# Mutating a minibinder against a Lutibacter head-tail connector protein

The target is a head-tail connector protein from Lutibacter.

Target sequence: MAVYIFKQAHPSPTLISLVDAGKQLKFEKDWEVADELNEKSLVEVYIQAAIKAAENYIGLSINQAKFKLTTNQFTNNLAFTRGPISAIESITYKDEAGDVQTLDNSLYELRPLDRYQQELFFENFDELPTVISGVSNAVTINITTGYGAADELPEDIRSAIYLIMTSLYENRQDSVEKLPKASTVLLQPYRIY

Starting minibinder: SRKERLARRIINLLRYLRAQIEHYIRIAERKGVTEEERADAEYYIAFFGAAYAKLEKILREMQ

All structures and effects on binding described here come from computation, not experiment.

## Y44F

Y44F, in the binder's second helix, gives a predicted loss against the starting design, which serves as the first template. The tyrosine lies against target K52. Phenylalanine keeps that contact and adds target N56, while binder E36 leaves target Y4. These changes do not clearly explain the loss.

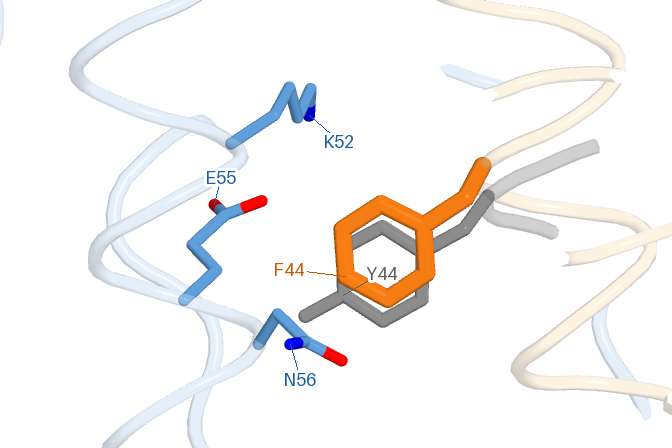
Y44F beside target K52, E55 and N56, with the old side chain gray, the new one orange and target residues blue. Dashes in these pictures mark polar contacts in a single prediction; the discussion ignores those that don't recur across predictions.

## Y16W

Y16W, in the first helix, is expected to hurt. Both rings touch target L168, but tryptophan trades target Q173 for A49 and A53. The bulkier indole may fit less comfortably here, and the template keeps its tyrosine.

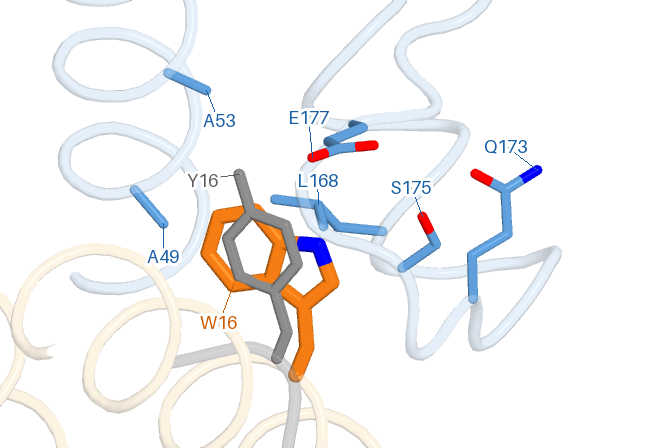
Y16W with target A49, A53, L168 and Q173.

## L13Q/E36A/A39D

This triple mutant brings a large predicted loss. In the template, L13 rests on target V45 and Y46, E36 touches target Y4, and A39 has no steady partner. The mutant cannot be placed reliably on the target, so its contacts are unknown. A polar amide facing a hydrophobic patch is a plausible cause, though not separable from the other mutations.

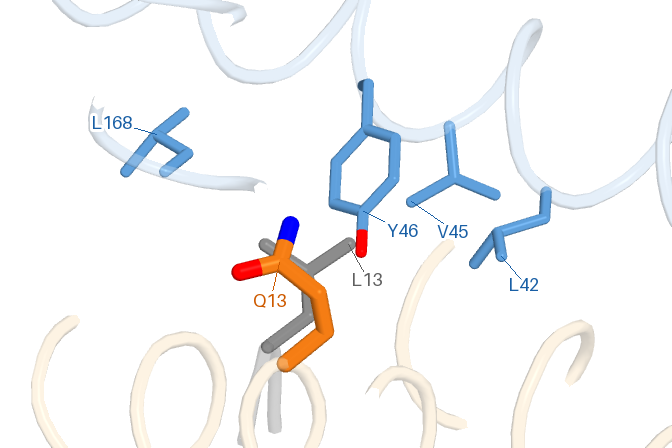
L13Q with target L42, V45, Y46 and L168.

## H23W

For H23W, in the first helix, the prediction is a loss. Tryptophan retains the histidine's contact with target V176 and extends to E177. Elsewhere, binder R9 loses its hydrogen bond to the backbone of target Y169, and binder Y16 and E36 part from target Q173 and Y4. The local addition may come at the expense of the wider fit.

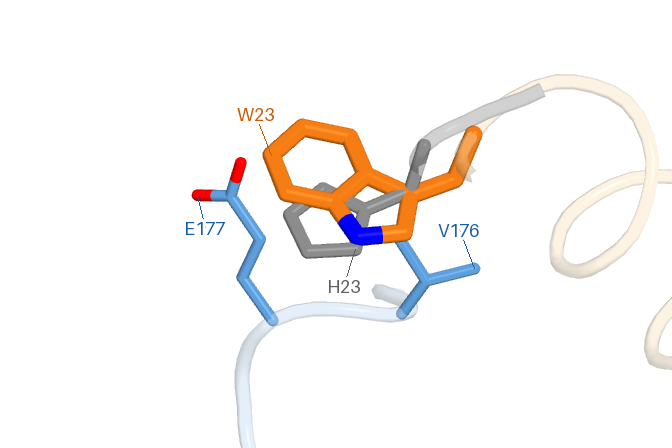
H23W with target V176 and E177.

## F47Y

F47Y, in the second helix, leaves predicted binding about level. Phenylalanine touches target Q48 and K52, tyrosine only Q48. Target K52 gains a salt bridge from binder D40 but loses a hydrogen bond from binder Y43, and binder R9 and E36 also give up contacts. The changes may offset one another, and the template stands.

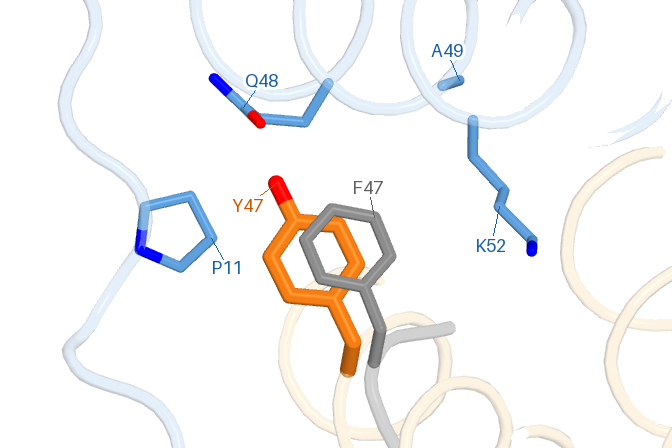
F47Y with target Q48, A49 and K52.

## L6A

L6A, early in the first helix, makes no appreciable predicted difference. The binder shifts, and position 6 exchanges target E39 for W31. Binder R2 loses its salt bridge to target E39, while binder R5 and R9 form new ones with target D30. This end of the helix seems able to settle in more than one way. The template keeps its leucine.

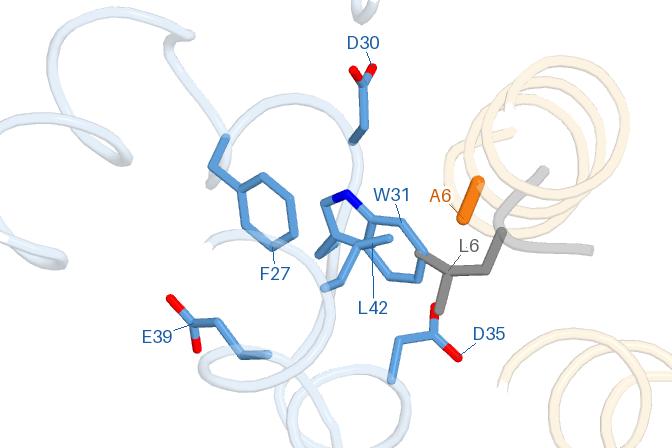
L6A with target D30, W31 and E39.

## Y16W/Y44F

Together, Y16W and Y44F are expected to hurt. Each repeats its solo behavior: W16 trades target Q173 for A49 and A53, and F44 adds target N56. Binder E36 again leaves target Y4. Neither mutation rescues the other, so the template is unchanged.

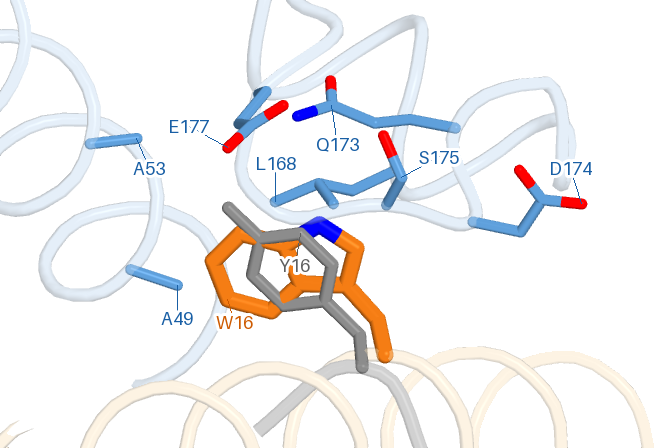
Y16W in the double mutant, with target A49, A53, L168 and Q173.

## R2E/E35D/K54A

A large predicted loss follows R2E/E35D/K54A, and no trustworthy bound structure emerges. Template R2 forms salt bridges with target E28 and E39, K54 pairs with target E44 and touches S41, and E35 has no steady contact. Reversing one positive charge and deleting another probably suits this acidic surface poorly, although the individual costs are unknown.

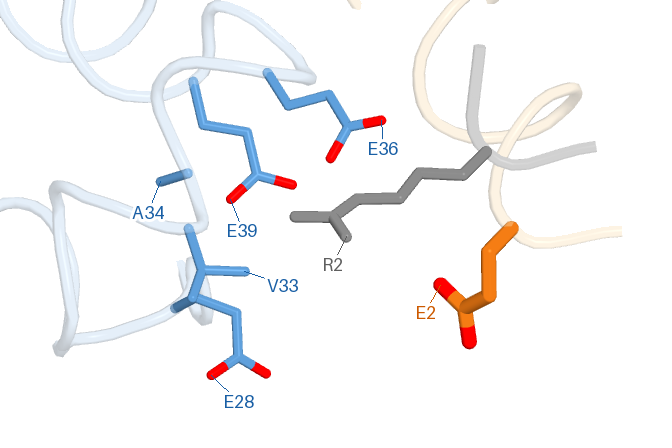
R2E with target E28, E36 and E39.

## L6V/A51L

L6V/A51L produces a large predicted gain and becomes the template. Valine at position 6 keeps the contact with target E39 and adds L37. In the second helix, leucine at position 51 meets target V45, as alanine did, but offers more nonpolar surface. Snugger packing at either site could be responsible, and this mutant alone cannot divide the credit.

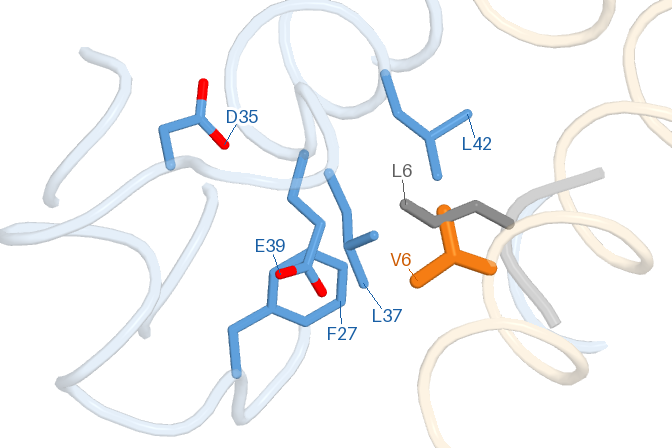
L6V with target L37, E39 and L42.

## R9Q/Y16W/K54Q

Compared with the new template, R9Q/Y16W/K54Q is expected to hurt greatly. Like the arginine, Q9 hydrogen-bonds to the backbone of target Y169, but its other bond moves from Y169 to target Y46. W16 keeps target L168 and adds A49, D174 and a hydrogen bond to S175. Q54 loses the salt bridge to target E44 and only grazes S41, while binder L55 leaves target L42. The new contacts may fail to offset two lost positive charges and a tryptophan that was unfavorable alone.

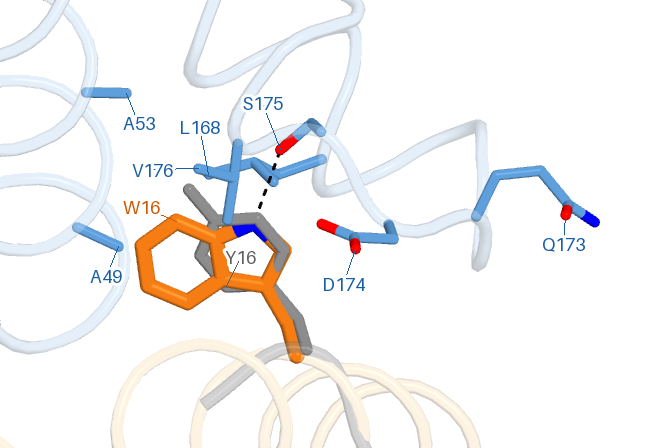
Y16W in the triple mutant, with target A49, L168, D174 and S175.

## A39S/Y44F/F47N

These three second-helix mutations yield a predicted gain and are carried forward. A39 scarcely reaches target I5 and F6, whereas serine sits against I5 and hydrogen-bonds to the F6 backbone. F44 spreads from target K52 to E55 and N56. The smaller N47 keeps target K52 but releases Q48, and binder L51 now touches both target Q48 and A49.

The serine bond and closer seating of the helix are both plausible contributors. Y44F gave a predicted loss in the starting design, so it either behaves differently here or is outweighed by its companions.

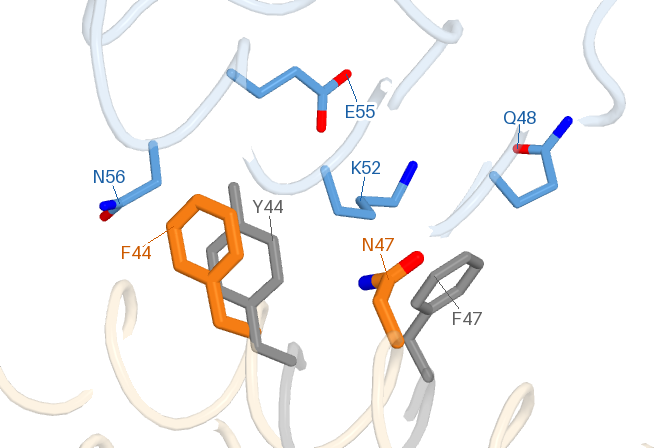
Y44F and F47N with target Q48, K52, E55 and N56.

## Y24F

Y24F, in the first helix, is expected to help and joins the template. Tyrosine hydrogen-bonds to target N56 and touches V176, while phenylalanine simply rests against N56. The salt bridge from binder K54 to target E44 also disappears. The contacts do not explain the gain, though a hydroxyl's bond may not repay the cost of shedding its water.

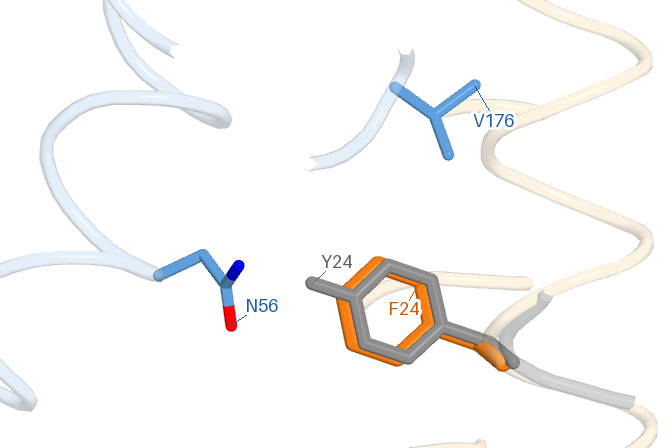
Y24F with target N56 and V176.

## L51V

The predicted loss from L51V is large. Leucine spans target V45, Q48 and A49, but valine reaches only V45. Binder V6 also leaves target L37 and E39, despite new polar contacts from binder N47 and K54. Valine is shorter and less suited to a helix, which may explain the result. The template keeps L51, now a likely contributor to the earlier L6V/A51L gain.

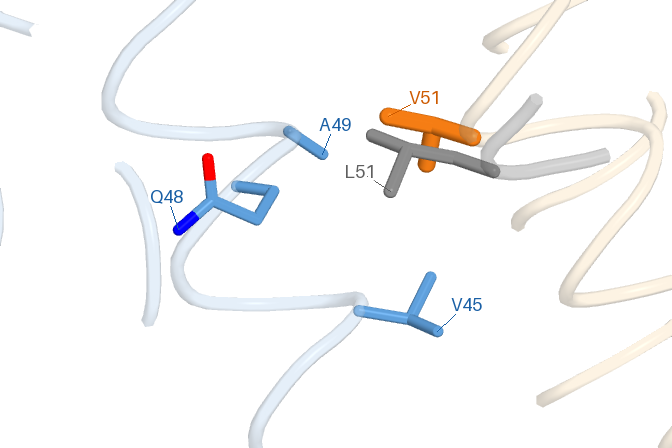
L51V with target V45, Q48 and A49.

## R9W/Y43F/K54W

R9W/Y43F/K54W is expected to hurt badly, and its binding mode is left uncertain. Template R9 hydrogen-bonds to target Y169, and K54 lies on target S41 and V45. Y43 contacts target F6, K52 and A65 and hydrogen-bonds to E55. Added bulk, lost charges and the missing hydroxyl could each contribute.

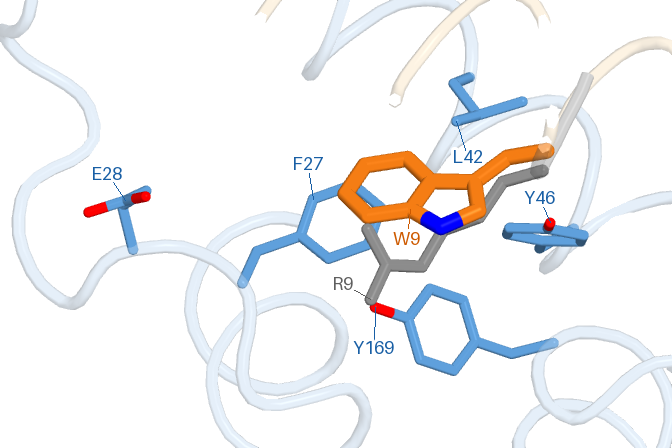
R9W with target E28, L42, Y46 and Y169.

## R9V/F24T/F44W

With R9V/F24T/F44W comes a large predicted loss. V9 touches target L42, Y46 and Y169 but cannot make arginine's hydrogen bond. T24 loses target N56 and finds no stable replacement, and W44 keeps target K52 and E55 but also leaves N56. Binder Y43 parts from target E55 and A65. Poorer coverage around target N56 may matter, though no mutation is isolated.

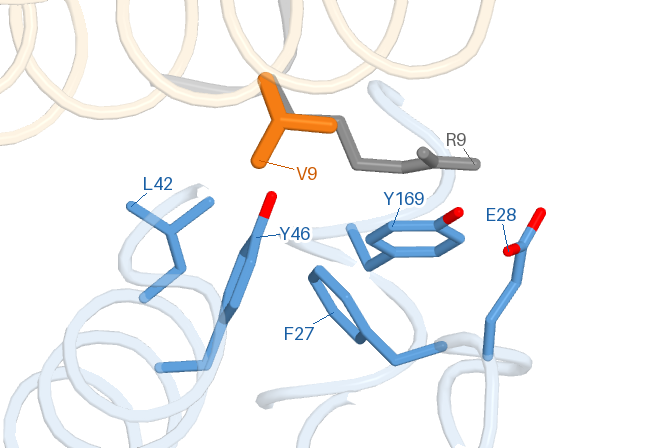
R9V with target L42, Y46 and Y169.

## R5G

R5G has essentially no predicted effect. Neither arginine nor glycine at this first-helix position holds a steady target contact, which probably explains the tolerance. The template keeps its arginine.

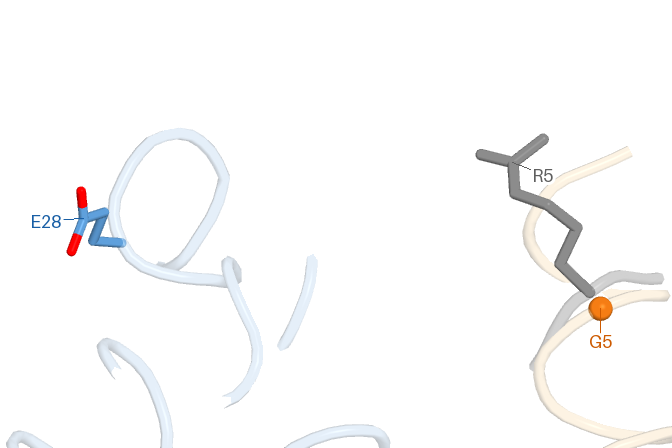
R5G with target E28.

## What the target wants

The best design is L6V/Y24F/A39S/Y44F/F47N/A51L, a large predicted gain over the start with a confidently modelled interface.

Final sequence: SRKERVARRIINLLRYLRAQIEHFIRIAERKGVTEEERSDAEYFIANFGALYAKLEKILREMQ

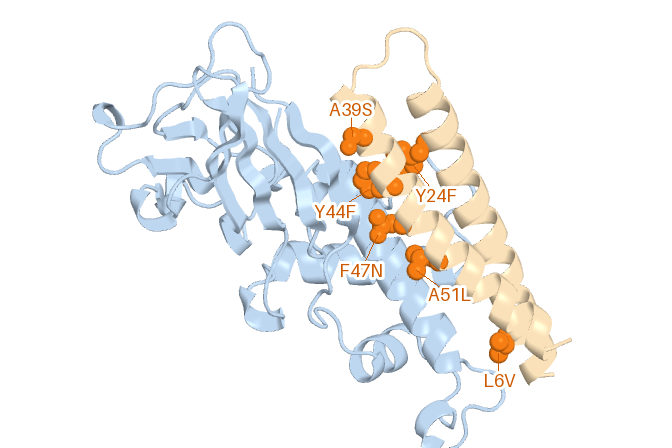
The final complex, with the target pale blue, the binder pale orange and the mutated side chains as orange spheres.

The predictions favor nonpolar side chains along the target helix bearing L42, V45 and A49. Binder I10, L13, L51 and L55 cover this stretch, with the clearest evidence for leucine's reach at position 51. Near target N56, phenylalanine is preferred to tyrosine at binder position 24. Binder Y16 suits target L168 and Q173 better than tryptophan does.

Polar contacts complete the interface: binder R2 to target E39, R9 to target Y169, S39 to the target F6 backbone, D40 to target R82 and Y43 to target E55. Support for these, and for binder V6, F44 and N47, comes from modelled contacts or combined mutations rather than isolated gains. Binder position 5 appears permissive.

The predictions argue against tryptophan at binder positions 16 and 23 and valine at 51. Less directly, they discourage making L13 polar or removing the positive charges at 2, 9 and 54, since every mutant that does so, always alongside other changes, shows a large predicted loss.